# Reading an antibody interface with thiosulfate sulfurtransferase

The target is thiosulfate sulfurtransferase from an unclassified Oleiphilus.

Target sequence: MSYKCISVPQARSLMREKACSLVDIRDPASFASVNIEGSVHISNDNVQQYLSDMDKEKPLIVVCYHGNSSQGAAEFFASQGCREVYSLDGGFVEWQQGD

Starting antibody Fv, numbered sequentially along each chain: VH: QVQLVQSGAEVKKPGASVKVSCKASGYTFTSLEINWMRQAPGQGLEWMGWIRPENGETTYADKFQGRVTFTLDTSISTAYMELSRLRSDDTAVYYCARTSTNIFEYDDAKWGQGTLVTVSS VL: DVVMTQSPLSLPVTLGQPASISCRSSQSLVNSNGMNMLHWYLQKPGQSPQLLIYLGSFWNWGVPDRFSGSGSGTDFTLKISRVEAEDVGVYYCMQSVQLPLTFGQGTKLEIK

Predicted complex (target, then binder):
Amino acid sequence: MSYKCISVPQARSLMREKACSLVDIRDPASFASVNIEGSVHISNDNVQQYLSDMDKEKPLIVVCYHGNSSQGAAEFFASQGCREVYSLDGGFVEWQQGD
Amino acid sequence: QVQLVQSGAEVKKPGASVKVSCKASGYTFTSLEINWMRQAPGQGLEWMGWIRPENGETTYADKFQGRVTFTLDTSISTAYMELSRLRSDDTAVYYCARTSTNIFEYDDAKWGQGTLVTVSS
Amino acid sequence: DVVMTQSPLSLPVTLGQPASISCRSSQSLVNSNGMNMLHWYLQKPGQSPQLLIYLGSFWNWGVPDRFSGSGSGTDFTLKISRVEAEDVGVYYCMQSVQLPLTFGQGTKLEIK
Repeated sequence: MSYKCISVPQARSLMREKACSLVDIRDPASFASVNIEGSVHISNDNVQQYLSDMDKEKPLIVVCYHGNSSQGAAEFFASQGCREVYSLDGGFVEWQQGD
Repeated sequence: QVQLVQSGAEVKKPGASVKVSCKASGYTFTSLEINWMRQAPGQGLEWMGWIRPENGETTYADKFQGRVTFTLDTSISTAYMELSRLRSDDTAVYYCARTSTNIFEYDDAKWGQGTLVTVSS
Repeated sequence: DVVMTQSPLSLPVTLGQPASISCRSSQSLVNSNGMNMLHWYLQKPGQSPQLLIYLGSFWNWGVPDRFSGSGSGTDFTLKISRVEAEDVGVYYCMQSVQLPLTFGQGTKLEIK
């Protein structure tokens, strides 16, 4: 399965309708400073543990700074069996503007 | 947005050393490796090694082991590359760059503008 | 060391025509997570390299959709559907599956 790109408004709507998993692939310090509530920081170091623990049937939204790196990461998660995977267009920067 | 600004061109004699700086802005300095590459005139790109700002760990390409040292000053978000015992075939443009073996770290993949180091007798 | 071989090394192209660049590695570029650790850079005249395509096929920010990357394992291709004057420069593939990081020799694209 492949991933899809999702806009910030579409992601907010999806999160209101369903329980979603959120992952944030930004650097650790940026994540620790500010992030989307409920998101999990993911890197090469913990991604395999996360995959073993996660519910692959829940929608998964992948967040980076601007929506570029999250596309590669979303494809990776889809290749690992995640059934419904999204890359957040505009990333955290755009998400934060809508607060 | 990420910017990497390098120090200016240098002219050196064989046997001398050169130290090139690379100042980072627009992101948290400690998040990605700072790579050093060089490009001799009319030639391709060659990786020299990297330093991890998070912990200061260095890896040097075998060709440069023993001649190159990478250092950091995290208080001013600056990485340094010092190459010693210069030879004429070290004449090149030297680049710092944020690139990684990590599949998740491409939003800030930027290269510095380059620093020409000329070694002539 | 992973050897990266590009072809052609010189690529004269008529404006508006397609271009294709091949990159072959001496070993698989698939990492432990199943991703192709192959990236394409463009170095325009007088400039530093800029990332075009990462992980074989993903566009970097601001890269026009006339660029596309494909391939897997050891064989990769960068295509330009319609070459424009701003596309002139040297294209490099780079692998990041293991250290040392290694580049192809470069492909010089020029308008004929």

All structures here are computer models, and the binding effects are predicted from them rather than measured.

## The light-chain loops

Problem: Round 1 makes the replacement light-chain Asn33Leu in CDR-L1. What comes of trading an amide for a hydrocarbon?

Solution: Predicted binding is stronger, and this variant becomes the parent, the design on which later rounds build. Asparagine hydrogen-bonds to target Gln48 and rests against target Phe76, whereas leucine packs against both, suggesting that nonpolar contact suits this helical patch. Hydrogen bonds also rearrange around target Asn68, which light-chain Trp61 now touches, so the cause may not be purely local.

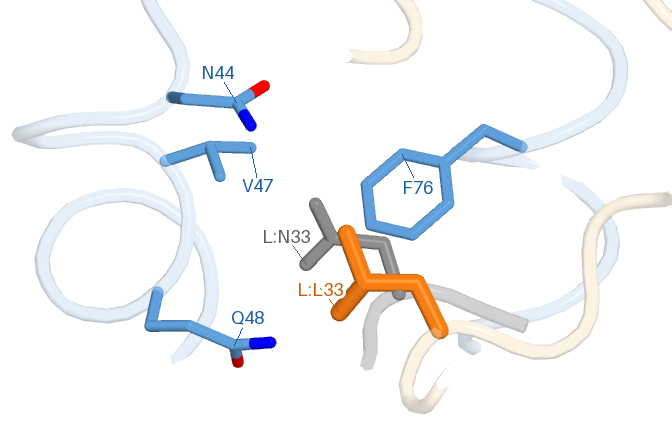
Light-chain Asn33Leu, with the old side chain in gray, the new one in orange, and target Asn44, Val47, Gln48 and Phe76 in blue. The close-ups each come from a single predicted structure, whose polar contacts are dashed; only those that persist from model to model count as bonds in the text.

Problem: How does light-chain Phe58Lys + Trp61Thr, in CDR-L2, fare in round 2?

Solution: It is a far poorer predicted binder, so the parent stays. In the parent, light-chain Phe58 lies against target Tyr3, Gln71, Gly72 and Glu75, while light-chain Trp61 meets target His66 and Asn68. The variant has no reliably modelled pose. Losing broad aromatic surfaces is a plausible cause, though neither replacement can be blamed alone.

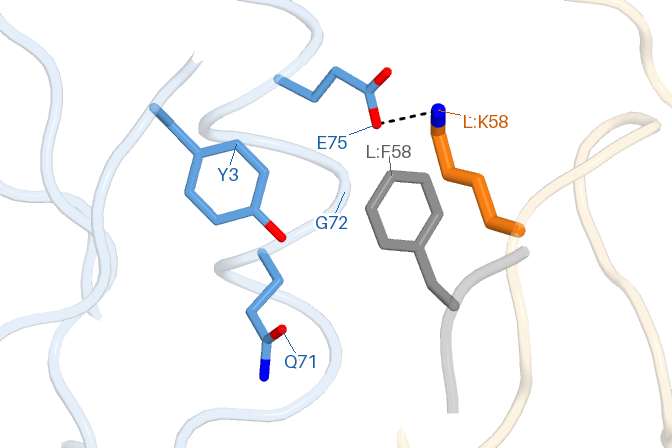
Light-chain Phe58Lys beside target Tyr3, Gln71, Gly72 and Glu75.

## The heavy-chain loops

Problem: Round 3 tries heavy-chain Thr28Val + Tyr106Leu, in CDR-H1 and CDR-H3. What happens when both side chains become aliphatic?

Solution: The pair is computed to be unfavorable and is dropped. Threonine sits against target Ala29, but valine only grazes target Asp27 and Ser30. Leucine, like the tyrosine before it, hardly reaches target Ser69. Nearby, heavy-chain Asp107 loses its contact with target Cys64 and its hydrogen bond to target Tyr65, so the cost may be partly indirect.

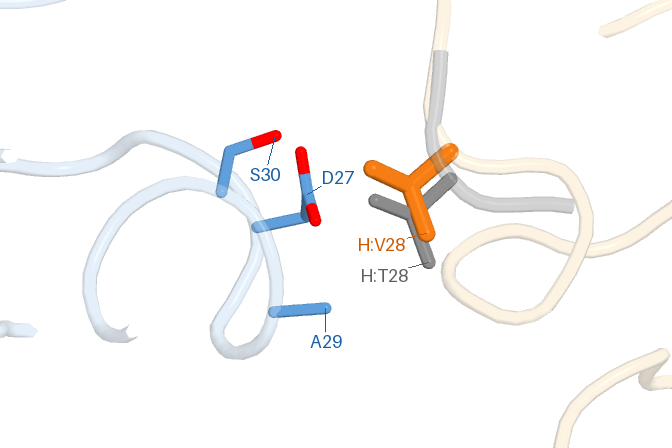
Heavy-chain Thr28Val near target Asp27, Ala29 and Ser30, with the old binder laid onto the new pose.

Problem: What does heavy-chain Tyr27His, in CDR-H1, do in round 4?

Solution: Predicted binding is essentially unchanged, and the parent is kept. Neither ring makes a lasting contact with the target, which probably explains the tolerance, despite some shifts in the light-chain contacts.

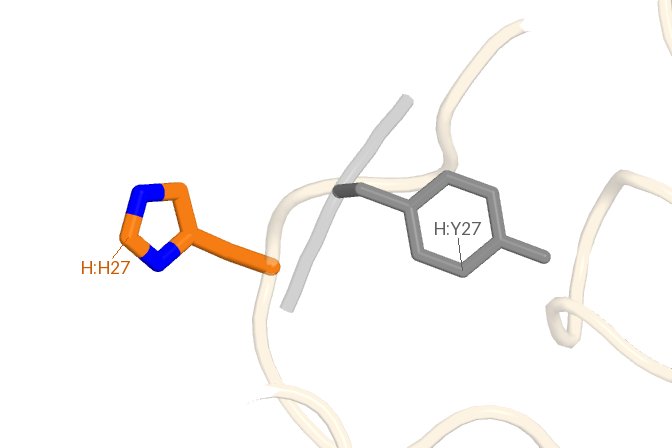
Heavy-chain Tyr27His, with the old binder laid onto the new pose and no target residue close enough to draw.

Problem: Round 5 brings heavy-chain Asn102Leu into CDR-H3. How does exchanging asparagine for leucine work here?

Solution: Predicted binding is much weaker, and asparagine stays. In the parent it lies against target Asn44, while the leucine variant cannot be placed with confidence. This spot may need a polar amide, a reminder that the exchange from round 1 depends on its surroundings.

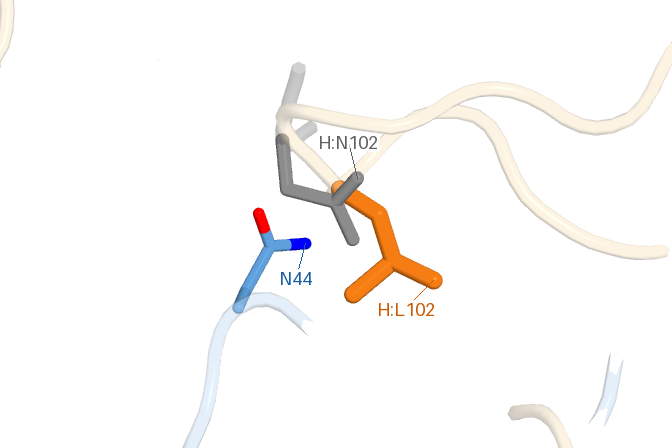
Heavy-chain Asn102Leu next to target Asn44.

Problem: In round 6, what follows from heavy-chain Tyr27His + Phe104Gly, spanning CDR-H1 and CDR-H3?

Solution: The result is a far poorer predicted binder and is set aside. The parent's heavy-chain Phe104 nestles among target Ile25, Ile42, Ser43, Asn44, Val47, Ala73 and Phe76. Glycine has no side chain to fill this largely hydrophobic site, and no dependable pose emerges. Since heavy-chain Tyr27His alone is neutral, the missing phenyl ring is the likely cause.

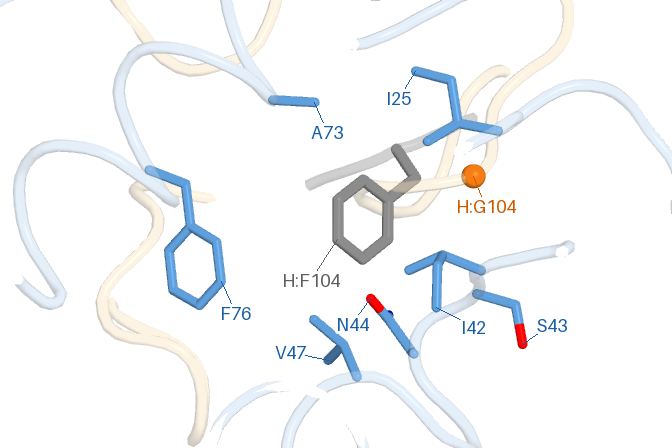
Heavy-chain Phe104Gly among target Ile25, Ile42, Ser43, Asn44, Val47, Ala73 and Phe76.

## CDR-H3 and its neighboring loops

Problem: Round 7 combines heavy-chain Asp107Trp + light-chain Trp61Gln. What if CDR-H3 gains a tryptophan while CDR-L2 gives one up?

Solution: This is computed to be strongly unfavorable, leaving the parent in place. Heavy-chain Asp107 fits against target Cys64 and Tyr65, hydrogen-bonding to the latter's backbone and to target Ser69. A bulky indole probably cannot do the same. However, the variant's pose is uncertain, and removing the light-chain ring from target His66 and Asn68 may also matter.

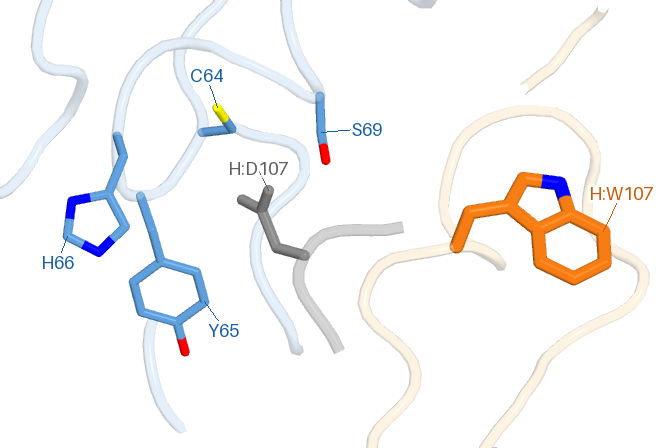
Heavy-chain Asp107Trp by target Cys64, Tyr65, His66 and Ser69, with the variant laid onto the parent's pose.

Problem: How does heavy-chain Ile103Phe, in CDR-H3, compare with the parent in round 8?

Solution: Predicted binding is weaker, so isoleucine remains. Both side chains lean on target Phe76, and heavy-chain Asn102 even gains a hydrogen bond to target Asn44. The contacts do not explain this result.

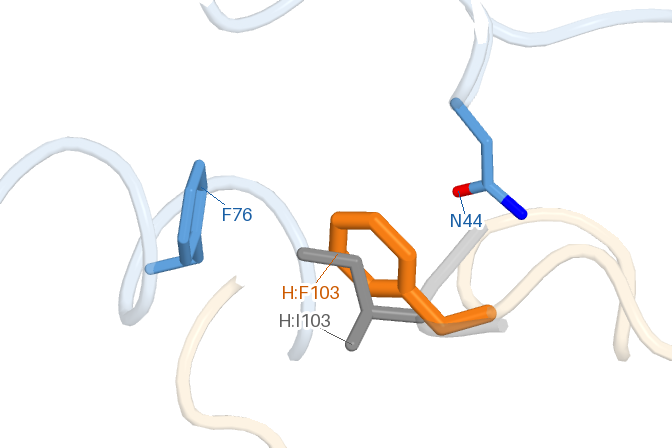
Heavy-chain Ile103Phe with target Asn44 and Phe76.

Problem: Round 9 tests heavy-chain Asp107Asn + light-chain Trp61Tyr. What do a neutral amide and a smaller aromatic ring bring?

Solution: They give a poorer predicted binder, which is not kept. The parent's aspartate bonds to target Tyr65 and Ser69, and its tryptophan covers target His66 and Asn68, but the variant's model is too uncertain to show what survives. Lost charge, reduced ring area or both could be responsible.

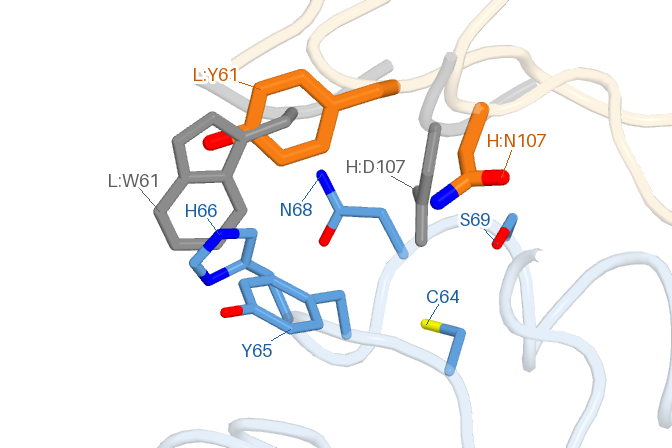
Heavy-chain Asp107Asn + light-chain Trp61Tyr around target Cys64, Tyr65, His66, Asn68 and Ser69.

Problem: In round 10, heavy-chain Leu32Phe + Asp107Glu enlarges side chains in CDR-H1 and CDR-H3. What is the effect?

Solution: Predicted binding is much stronger, and both replacements enter the parent. Phenylalanine reaches target Asp27, where leucine has no stable contact. Glutamate keeps the packing against target Cys64 and Tyr65, adds target His66, and hydrogen-bonds to that histidine's backbone instead of the tyrosine's. A longer acid may reach this loop's backbone NH groups more easily, but the two replacements are not tested separately.

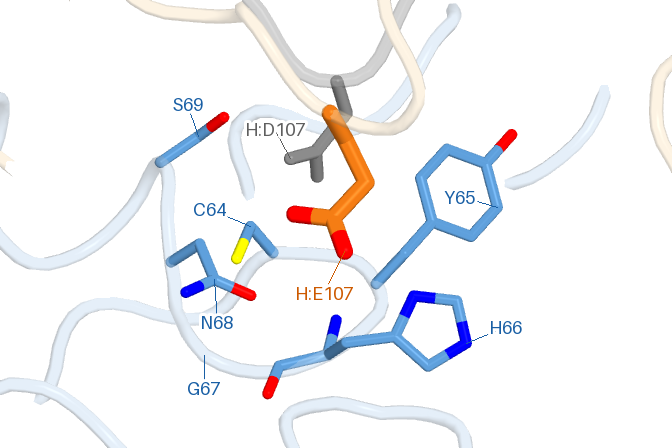
Heavy-chain Asp107Glu against the target stretch from Cys64 to Ser69.

Problem: Round 11 makes heavy-chain Asp108Ser in CDR-H3. Does removing the adjacent negative charge matter?

Solution: The replacement is computed to be favorable and is carried forward. Aspartate only brushes target His66, and serine has no persistent contact. Heavy-chain Glu107, however, gains a hydrogen bond to the backbone of target Ser69, perhaps because it settles more easily without a like charge beside it.

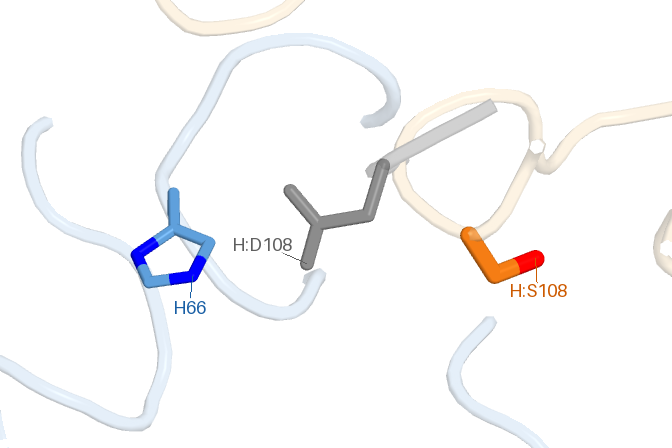
Heavy-chain Asp108Ser near target His66.

Problem: What happens in round 12 when heavy-chain Thr101Pro constrains the CDR-H3 backbone?

Solution: Predicted binding stays about the same, and the parent retains threonine. Either residue only skims target Asn44, so the position appears to contribute little directly and to accommodate proline.

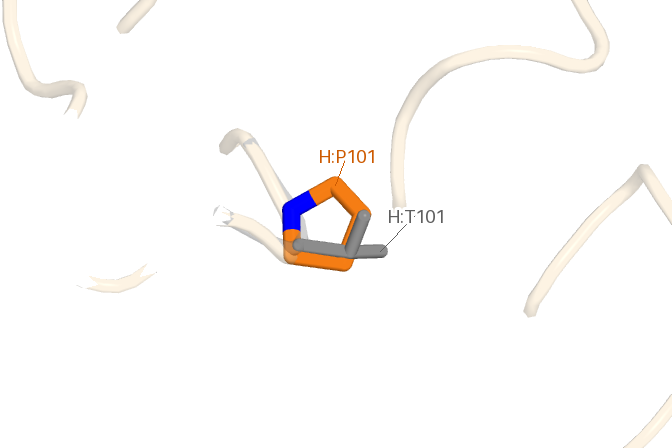
Heavy-chain Thr101Pro, with no target residue near enough to be shown.

## Around the target's helices

Problem: Round 13 pairs heavy-chain Ile103Gln + light-chain Leu33Asn. How do amides fare at these CDR-H3 and CDR-L1 positions?

Solution: The variant is a poorer predicted binder and is discarded. In the current parent, heavy-chain Ile103 touches target Asn44 and bonds to it through its own backbone; glutamine adds a side-chain hydrogen bond. Light-chain Asn33 again bonds to target Gln48 instead of packing against it. Meanwhile, heavy-chain Phe104 loses contact with target Ile25 and Ser43. Lost packing may outweigh the new bonds, consistent with round 1, though each replacement's share is unknown.

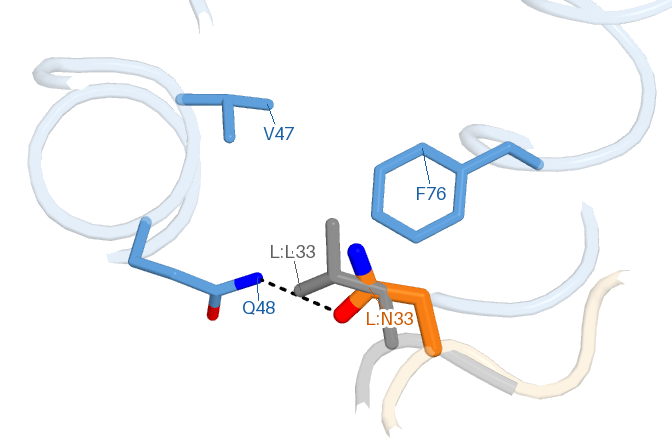
Light-chain Leu33Asn beside target Val47, Gln48 and Phe76.

Problem: What does the framework replacement light-chain Tyr54Ser do in round 14?

Solution: Predicted binding is weaker, so tyrosine is retained. It lies along target Asn68, Ser69 and Gly72 and hydrogen-bonds to their backbone. Serine also has a hydroxyl but seems too short to reach them. Heavy-chain Tyr106 picks up contacts with target Asn68 and Ser69, apparently without making up the loss.

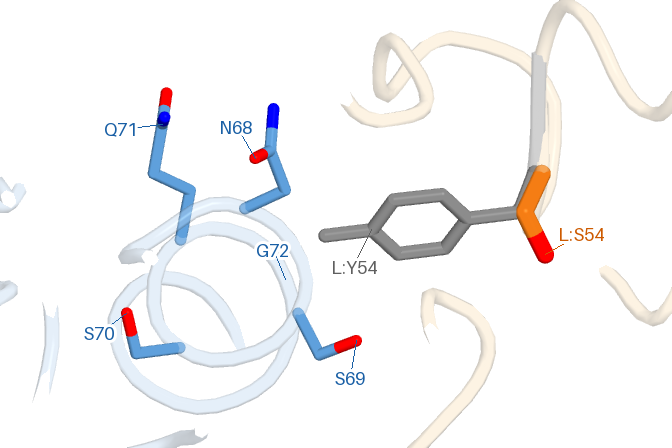
Light-chain Tyr54Ser along the target helix from Asn68 to Gly72.

Problem: Round 15 places heavy-chain Phe104Asn in CDR-H3. How does a small polar side chain compare with the ring?

Solution: It is computed to be highly unfavorable, and the parent stands. Phenylalanine contacts target Ile25, Ser43, Val47, Ala73 and Phe76, whereas the asparagine variant yields no trustworthy pose. Together with the glycine in round 6, this suggests that the site needs hydrophobic bulk.

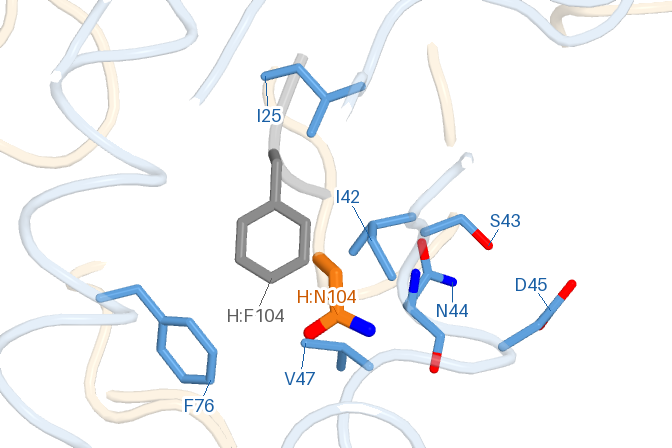
Heavy-chain Phe104Asn near target Ile25, Ser43, Val47 and Phe76, with the variant laid onto the parent's pose.

## The whole interface

The best design is the parent from round 11, a far better predicted binder than the start. It carries heavy-chain Leu32Phe + Asp107Glu + Asp108Ser and light-chain Asn33Leu.

Final sequence: VH: QVQLVQSGAEVKKPGASVKVSCKASGYTFTSFEINWMRQAPGQGLEWMGWIRPENGETTYADKFQGRVTFTLDTSISTAYMELSRLRSDDTAVYYCARTSTNIFEYESAKWGQGTLVTVSS VL: DVVMTQSPLSLPVTLGQPASISCRSSQSLVNSLGMNMLHWYLQKPGQSPQLLIYLGSFWNWGVPDRFSGSGSGTDFTLKISRVEAEDVGVYYCMQSVQLPLTFGQGTKLEIK

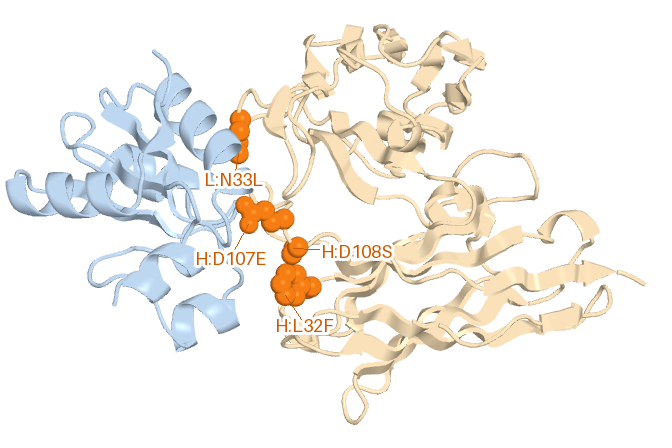
The final complex, with the target in pale blue, the binder in pale orange and the side chains that differ from the start as orange spheres.

The predictions favor a CDR-H3 with both hydrophobic and polar anchors. Heavy-chain Phe104 supplies a large nonpolar ring for the site around target Ile25, Val47, Ala73 and Phe76. Heavy-chain Asn102 offers an amide, which in the final model bonds to the backbone of target Ile25 and Ile42. Heavy-chain Glu107 presents an acid to the target backbone from Tyr65 to Ser69. It is favored together with heavy-chain Phe32, which rests on target Asp27, and with a small, uncharged heavy-chain Ser108 next door.

On the light chain, the models prefer nonpolar Leu33 against target Gln48 and Phe76, and aromatic side chains at Tyr54, Phe58 and Trp61 along the target surface from His66 to Glu75.

The peripheral heavy-chain positions 27 and 101 tolerate the replacements tried. The predictions argue against shrinking the contacting aromatics, placing leucine at heavy-chain 102 or phenylalanine at heavy-chain 103, and giving up packing for extra hydrogen bonds. They also disfavor removing the acid at heavy-chain 107, although that evidence comes only from paired replacements.